User: The target is a bacterial nuclear transport factor 2 family protein.

Target sequence: MPENNNPNEIQILKALSAAWDQTLASNDAEAIDRFMADDWAIVSEHGAMTKEKFLAMVASGDLTHETFKGEIISVRQYGEVAVLSGRVKNNGHYKSQPFSSDEWTTDVFVKRNGTWLCVHSHITAVKPA

Starting minibinder: MIKKLKTKSGTPVHLVLVKQKKGGEYSFNFSPEGVAVFEKLSKKVKKLFKEGKTVDETFEILKDEMAAIEEKNSDLLNEIIVALILMLQ

A model of the two together, with the target as the first chain:
Amino acid sequence: MPENNNPNEIQILKALSAAWDQTLASNDAEAIDRFMADDWAIVSEHGAMTKEKFLAMVASGDLTHETFKGEIISVRQYGEVAVLSGRVKNNGHYKSQPFSSDEWTTDVFVKRNGTWLCVHSHITAVKPA
Amino acid sequence: MIKKLKTKSGTPVHLVLVKQKKGGEYSFNFSPEGVAVFEKLSKKVKKLFKEGKTVDETFEILKDEMAAIEEKNSDLLNEIIVALILMLQ
Repeated sequence: MPENNNPNEIQILKALSAAWDQTLASNDAEAIDRFMADDWAIVSEHGAMTKEKFLAMVASGDLTHETFKGEIISVRQYGEVAVLSGRVKNNGHYKSQPFSSDEWTTDVFVKRNGTWLCVHSHITAVKPA
Repeated sequence: MIKKLKTKSGTPVHLVLVKQKKGGEYSFNFSPEGVAVFEKLSKKVKKLFKEGKTVDETFEILKDEMAAIEEKNSDLLNEIIVALILMLQ
């Protein structure tokens, strides 16, 4: 299916990604949940993680973010599927150990029942200059 | 000036004229014009939600008004949409 960008959809997808970033910085698991499909998963150099495990870590306080700043590089829409490429700089704590990350991101959104939800995320570390 | 609002989960959202806020809440650094635009649009969005519209339907209905705001200040519109999404989901 070829790319078929609708300007209003692109604007909404960018705003959804930015709002999701804000909820990640808020550490509010219920707010974060609303942007994610039930079958969402994330893949990184550390492997794969399900939505349930991710949100459990947020809810317990095992994972917190103090900042979470994303920049959208591109949004490509293929009907009711969209691929968002971006870069996220964040810092937080994992089990009380501080971390700071700079990551290339890919987020796949699917429109389900008139609502865009993220079904999959992939991150890779940005290489130092 | 700070206008205090909440998400459905109860997380505070502040529409501030200047300055960032601490984590655990949402803060937007709006000018007085930005606060006025947000309040106008939020009234319309709330009415449409009360009538049963989805998020997608609501923003489609408002697209021409939003385009006019974007033409004058696209960064403002982008932040207003984020604030609207956070308040209504």

Model: All structures and binding effects here come from computation, not measurement.

User: What happens with L77P and L86R together? Both lie in the binder's third helix, where Leu77 grazes the target's Gln11 and Leu86 rests against its Ala19 and Gln22.

Model: The variant ranks worse, so the starting design remains the incumbent. No reliable pose emerges, leaving no new contacts to read. Proline may disrupt the helix, and arginine may suit the small, nonpolar Ala19 poorly, but their effects cannot be separated.

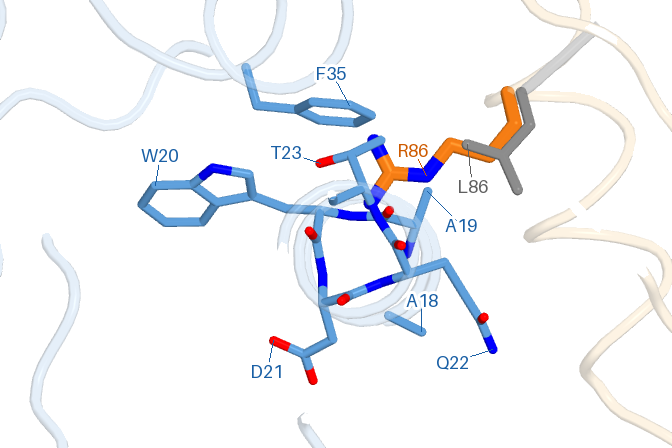
L86R near target Ala19 and Gln22, with the variant overlaid on the earlier pose, the old side chain gray, the new one orange and target residues blue. Dashes in these pictures mark polar contacts in a single prediction; a bond that most other predictions lack is treated as absent in the text.

User: And Y26F, in the binder's third strand? Tyr26 lies against the target's Gln22, Thr23 and Ser26, and hydrogen-bonds to that serine.

Model: This change is computed to be favorable and is kept. Phe26 touches the same residues without the hydrogen bond. The ring seems to be what matters, and the hydroxyl may cost more to strip of water than its bond repays.

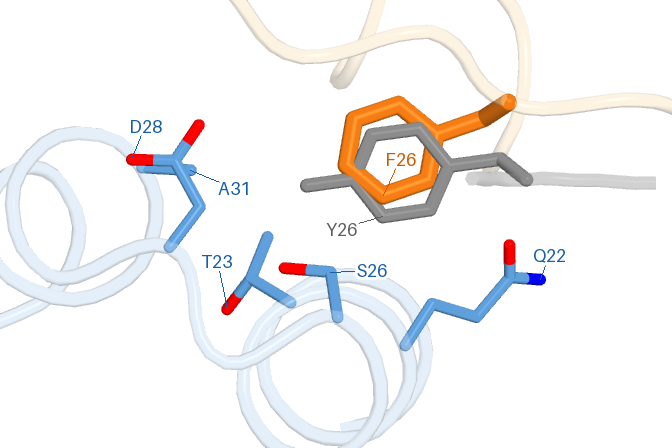
Y26F beside target Gln22, Thr23 and Ser26.

User: What about L17K with N78D? Leu17, in the second strand, has no stable contact with the target, and Asn78, in the third helix, just brushes target Gln11.

Model: The pair ranks far better and both changes carry forward. Neither new residue touches the target consistently. Elsewhere, binder Gln20 reaches target Ala31 and binder Val82 reaches target Ala18, while binder Glu60 loses its hydrogen bond to target Asn8. The benefit may be indirect, through the binder's fold or seating, and neither change can be credited alone.

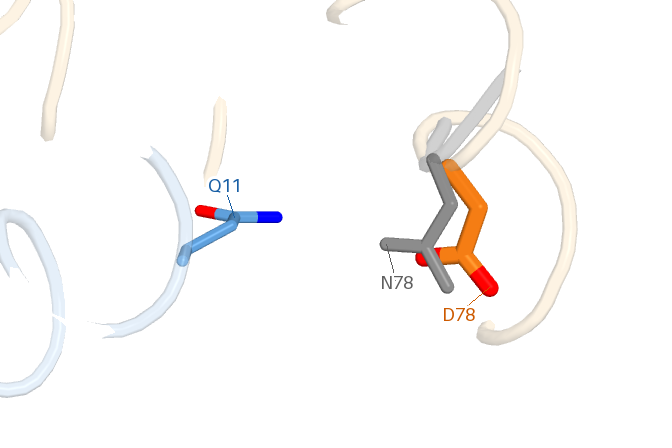
N78D near target Gln11.

User: Suppose F26Y is combined with L77F. Phe26 covers the target's Gln22, Thr23 and Ser26, while Leu77 skims its Gln11.

Model: That variant is far inferior by the score. Tyr26 retains only Thr23, and Phe77 presses on Gln11. The binder's third helix rearranges its contacts, with Ile81 leaving target Gln11 and Val82 leaving target Ala18. Tyrosine was already the poorer choice at 26, and the larger residue at 77 may add crowding.

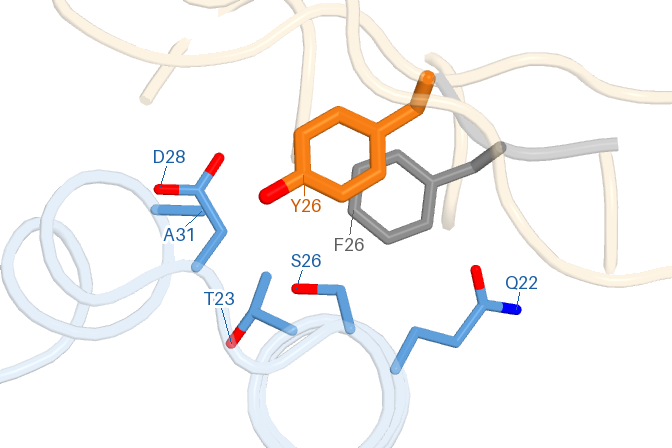
F26Y beside target Gln22, Thr23 and Ser26.

User: How does K4H fare? Lys4 is in the binder's first strand and makes no lasting target contact.

Model: It ranks about the same, and the incumbent stays. His4 makes no lasting contact either, so the target probably senses little difference.

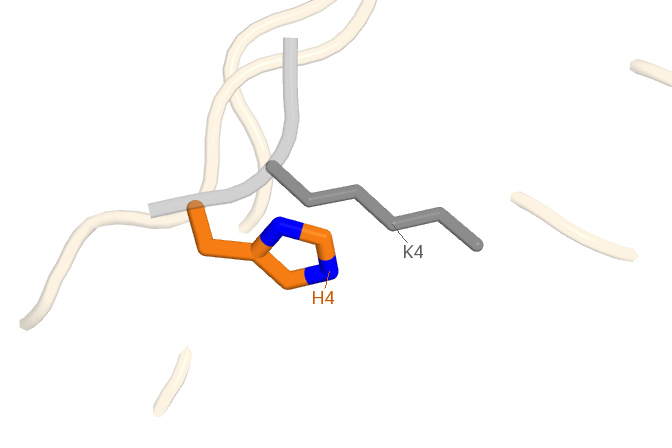
K4H, with no target residue near enough to draw.

User: What if F26L replaces the ring lying on the target's Gln22, Thr23 and Ser26?

Model: The result is expected to be a much weaker binder. Leu26 only grazes Gln22. Binder Gln20 loses target Ala31, and binder Lys21 comes near the like-charged target Arg34. Leucine is hydrophobic too, but probably lacks the reach and flat face to cover this stretch of helix.

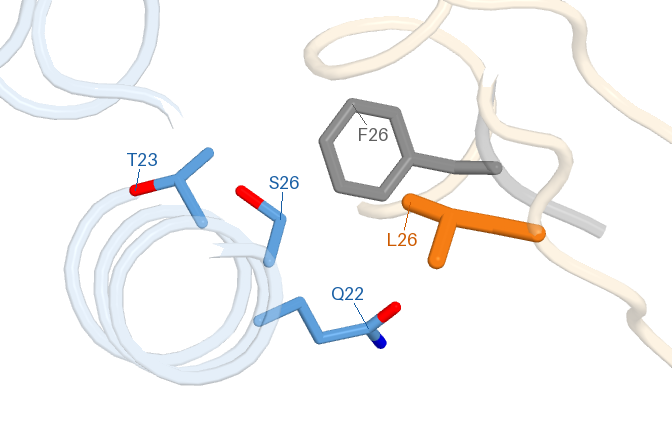
F26L with target Gln22, Thr23 and Ser26.

User: And I81L? Ile81, in the third helix, contacts the target's Gln11 and Ala15.

Model: It is superior by the score and becomes the incumbent. Leu81 keeps Gln11 and trades Ala15 for the target's Ile12. Branching farther from the backbone may let it meet that larger hydrophobic partner, and leucine also generally suits helices better.

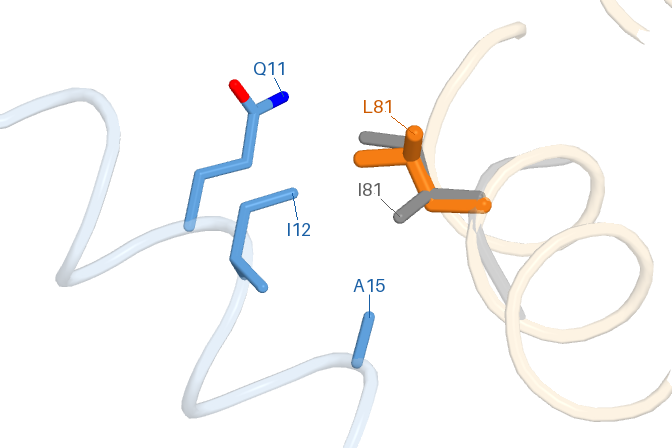
I81L among target Gln11, Ile12 and Ala15.

User: What does F28I do? The binder's Phe28, in the third strand, leans on target Gln22.

Model: The change is computed to be unfavorable. Ile28 has no persistent target contact, and binder Phe26 also loses Gln22, though it picks up target Ala31. The two rings may work together to cover Gln22, which the shorter isoleucine seems unable to do.

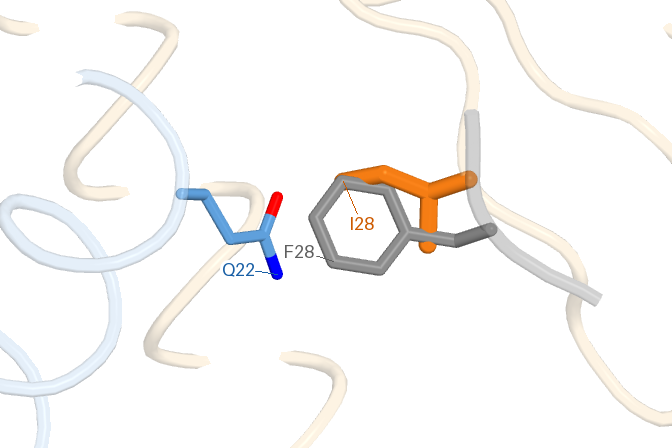
F28I near target Gln22.

User: How about F26E, putting a charge where Phe26 meets the target's Gln22, Thr23 and Ser26?

Model: This ranks far worse. Glu26 makes only glancing contact with Gln22 and Ser26, and binder Phe28 loses Gln22 as well. Although these target residues are polar, they apparently favor a broad ring over a carboxylate that has no positive partner among them.

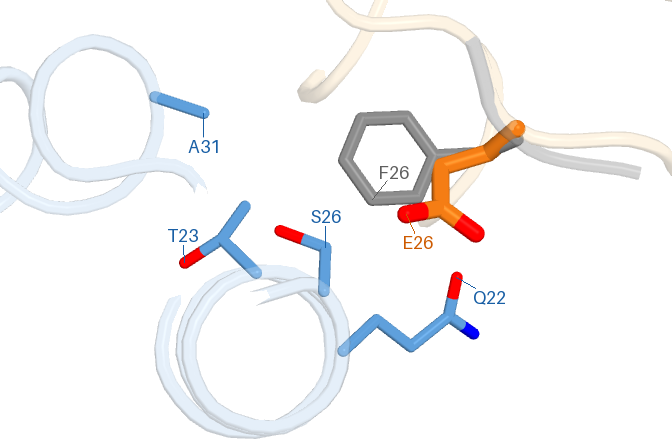
F26E beside target Gln22, Thr23 and Ser26.

User: And E70Q? Glu70, in the binder's second helix, hydrogen-bonds to target Gln11.

Model: The score is essentially unchanged, so Glu70 stays. Gln70 makes a hydrogen bond to the same residue, suggesting that this contact needs a polar group but no charge.

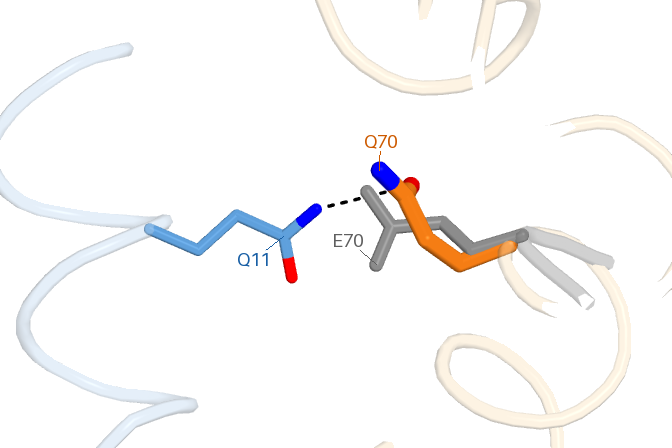
E70Q with target Gln11.

User: What about F26N with Q89Y? Phe26 spans the target's Gln22, Thr23 and Ser26. Gln89, at the binder's end, hydrogen-bonds with target Arg34 and touches target Phe35.

Model: Together they rank about level with the incumbent, which is retained. Asn26 scarcely reaches Gln22. Tyr89, however, contacts the target's Leu16, Arg34, Phe35 and Thr115, keeps a backbone hydrogen bond to Arg34 and adds a bond to the backbone of target Trp116. A gain at 89 may offset a loss at 26, but neither change is tested alone.

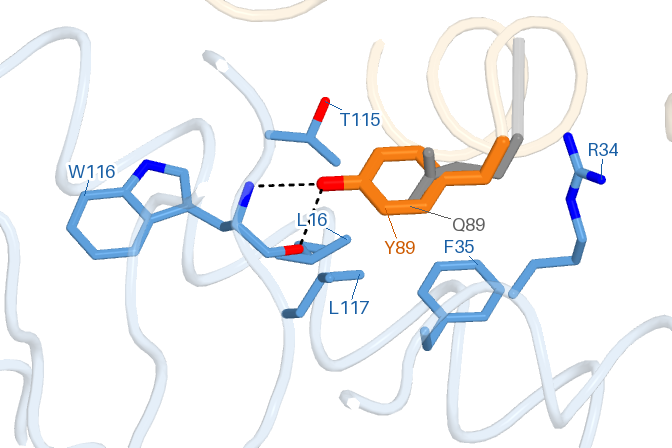
Q89Y among target Leu16, Arg34, Phe35, Thr115 and Trp116.

User: What comes of L77Y, given that Leu77 has only slight contact with target Gln11?

Model: It is computed to be strongly unfavorable. Tyr77 both rests on Gln11 and hydrogen-bonds to it, but binder Leu81 loses target Ile12, and binder Phe59 and Lys63 lose their contacts with target Asn8. A bulky ring here may push its neighbors out of place, which would also fit the variant containing L77F.

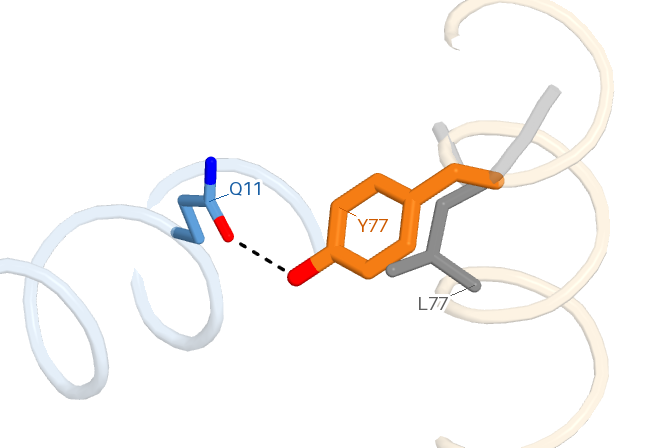
L77Y beside target Gln11.

User: And F28H, a different ring in place of the Phe28 that sits against target Gln22?

Model: The variant is inferior by the score. His28 hardly touches Gln22, and binder Phe26 loses it. The nearby binder loop gives up contacts with the target's Ala31 and Asp28 for new ones with its Arg34. A smaller, more polar ring seems not to substitute for phenylalanine.

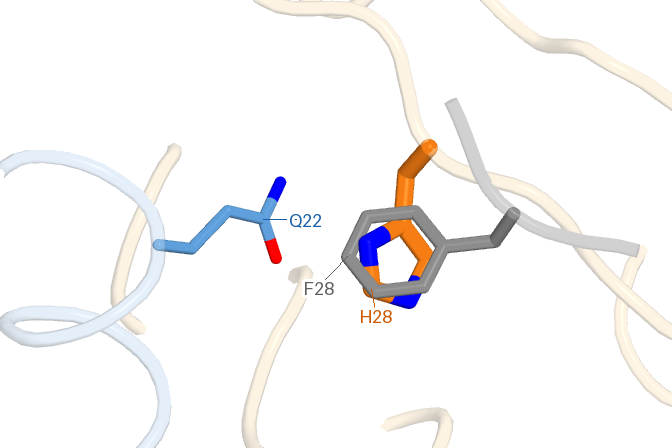
F28H near target Gln22.

User: What about I85V in the third helix? Ile85 nestles against the target's Ala15, Leu16 and Phe35.

Model: The computed effect is roughly neutral, and Ile85 stays. Val85 keeps Ala15 and Leu16 but no longer reaches Phe35, while binder Gln89 gains contact with Leu16. This patch appears to tolerate a slightly smaller hydrophobic side chain.

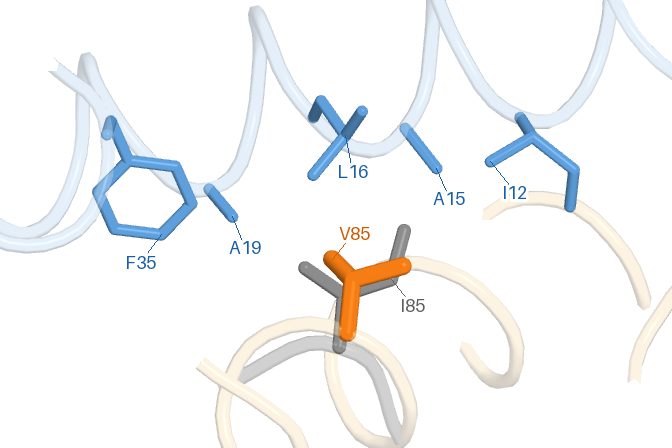
I85V among target Ala15, Leu16 and Phe35.

User: How does K22R turn out? The binder's Lys22 is in a loop and brushes target Glu30.

Model: It ranks far worse, and the prediction settles on no trustworthy pose. The positive charge is preserved and the original contact is slight, so the contacts do not explain this result.

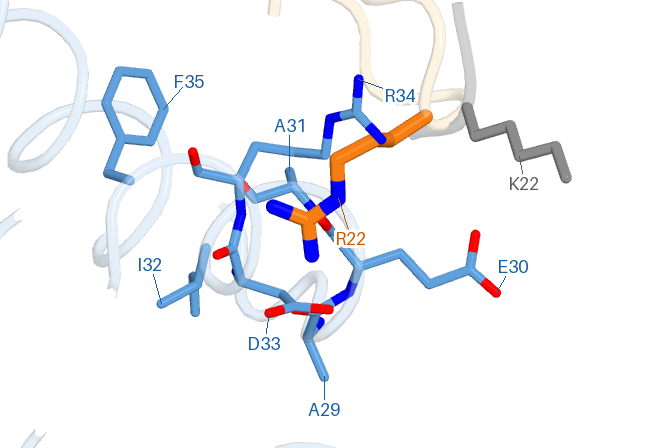
K22R near target Glu30 and Arg34, with the variant overlaid on the earlier pose.

User: And Q20F in the same loop, where the binder's Gln20 touches target Ala31?

Model: A much weaker binder is expected. Phe20 keeps Ala31 and adds target Thr23, but binder Gly24 loses its backbone hydrogen bond to target Asp28, and binder Leu86 loses target Phe35. The ring may wedge into space that the loop and third helix need in order to settle.

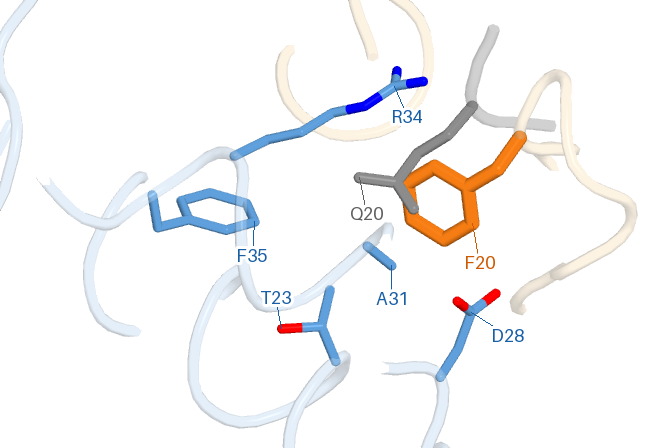
Q20F among target Thr23, Asp28, Ala31 and Phe35.

User: What happens with E60T and I85K? Glu60, in the second helix, skims target Asn8, and Ile85 lies on the target's Ala15, Leu16 and Phe35.

Model: The pair is far inferior by the score. The binder adopts a different pose, in which neither new residue holds a target contact. Placing lysine's charge on a hydrophobic patch is the likelier cause, though E60T may contribute.

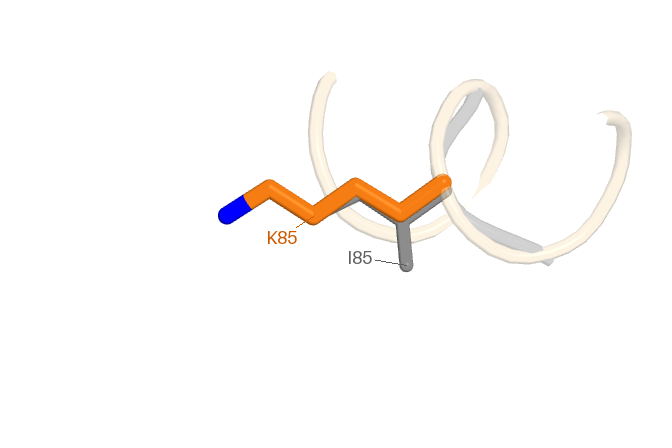
I85K, with the old binder overlaid on the new pose and no target residue near enough to draw.

User: And F26K with Q89N? Phe26 covers the target's Gln22, Thr23 and Ser26, while Gln89 bonds with its Arg34 and touches its Phe35.

Model: This combination is computed to be highly unfavorable, and the pose shifts. Lys26 keeps only Gln22. Asn89 still contacts Arg34 and Phe35 and adds a hydrogen bond to the backbone of target Ala31, but the binder's Gln20, Gly24 and Phe28 lose their contacts. Removing the ring plausibly hurts, with asparagine offering less compensation at 89 than tyrosine might, though the changes are not separated.

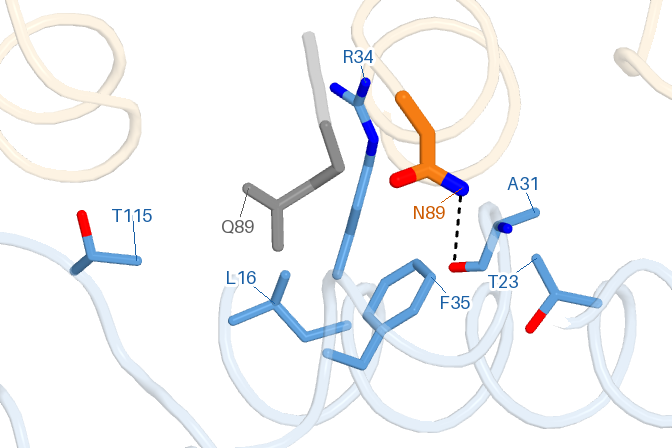
Q89N near target Ala31, Arg34 and Phe35.

User: What about F28I with T54V? Phe28 contacts target Gln22, and Thr54, in a binder loop, lies against target Gly114.

Model: They rank far worse. Ile28 again lacks a stable contact, while Val54 still touches Gly114. The binder's Gly24 and Phe59 lose their backbone hydrogen bonds to the target's Asp28 and Asn8, respectively. F28I alone was less damaging, so losing threonine's hydroxyl may add a cost, although T54V is not tested by itself.

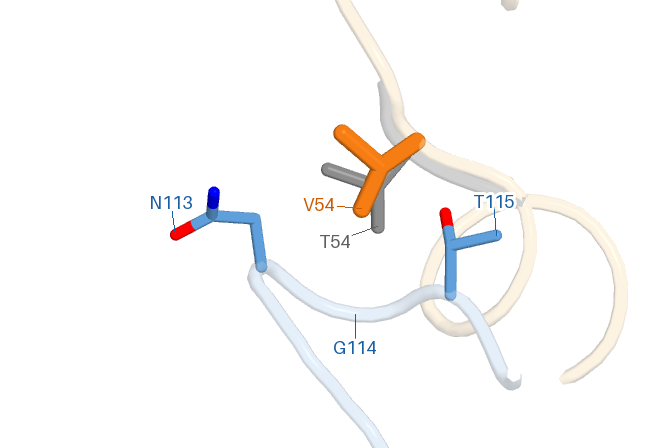
T54V beside target Asn113, Gly114 and Thr115.

User: Which design is best overall?

Model: The incumbent carrying L17K, Y26F, N78D and I81L. It ranks far better than the start and has a confidently predicted interface.

Its sequence is: MIKKLKTKSGTPVHLVKVKQKKGGEFSFNFSPEGVAVFEKLSKKVKKLFKEGKTVDETFEILKDEMAAIEEKNSDLLDEILVALILMLQ

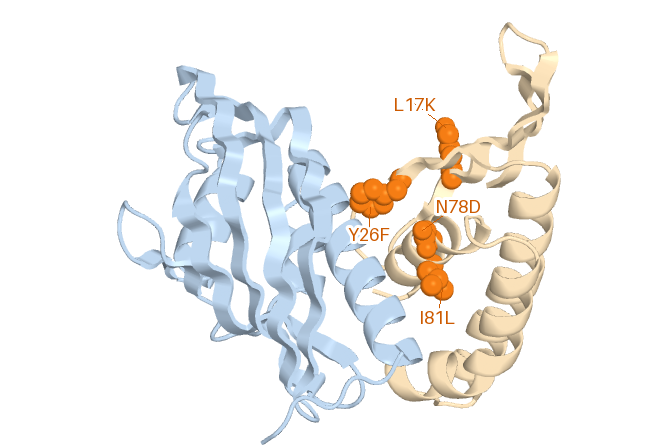
The final complex, with the target pale blue, the binder pale orange and the side chains that differ from the start as orange spheres.

User: What does this target want from a binder?

Model: The predictions favor hydrophobic side chains along the binder's third helix. Leu81 meets the target's Gln11 and Ile12, Val82 its Ala15, Ala18 and Ala19, and Leu86 its Ala19 and Phe35. Position 85, facing the target's Ala15 and Leu16, accepts isoleucine or valine. They also favor phenylalanine at binder positions 26 and 28, covering the target's Gln22, Thr23 and Ser26.

Polar contacts surround this core. Binder Asp56 forms a salt bridge with target Lys111, glutamate or glutamine at 70 bonds to target Gln11, and binder Gln89 bonds with target Arg34. Tyrosine at 89 is a possible but unproven alternative. Lys17 and Asp78 are favored as a pair, despite making no steady target contact.

The predictions argue against smaller or charged replacements for the two phenylalanines, bulky rings at binder positions 20 and 77, and arginine at 22. Less certainly, since these come from paired changes, they discourage proline at 77 and positive charges at 85 or 86. Above all, they favor preserving the fit of the whole interface over adding a contact that displaces its neighbors.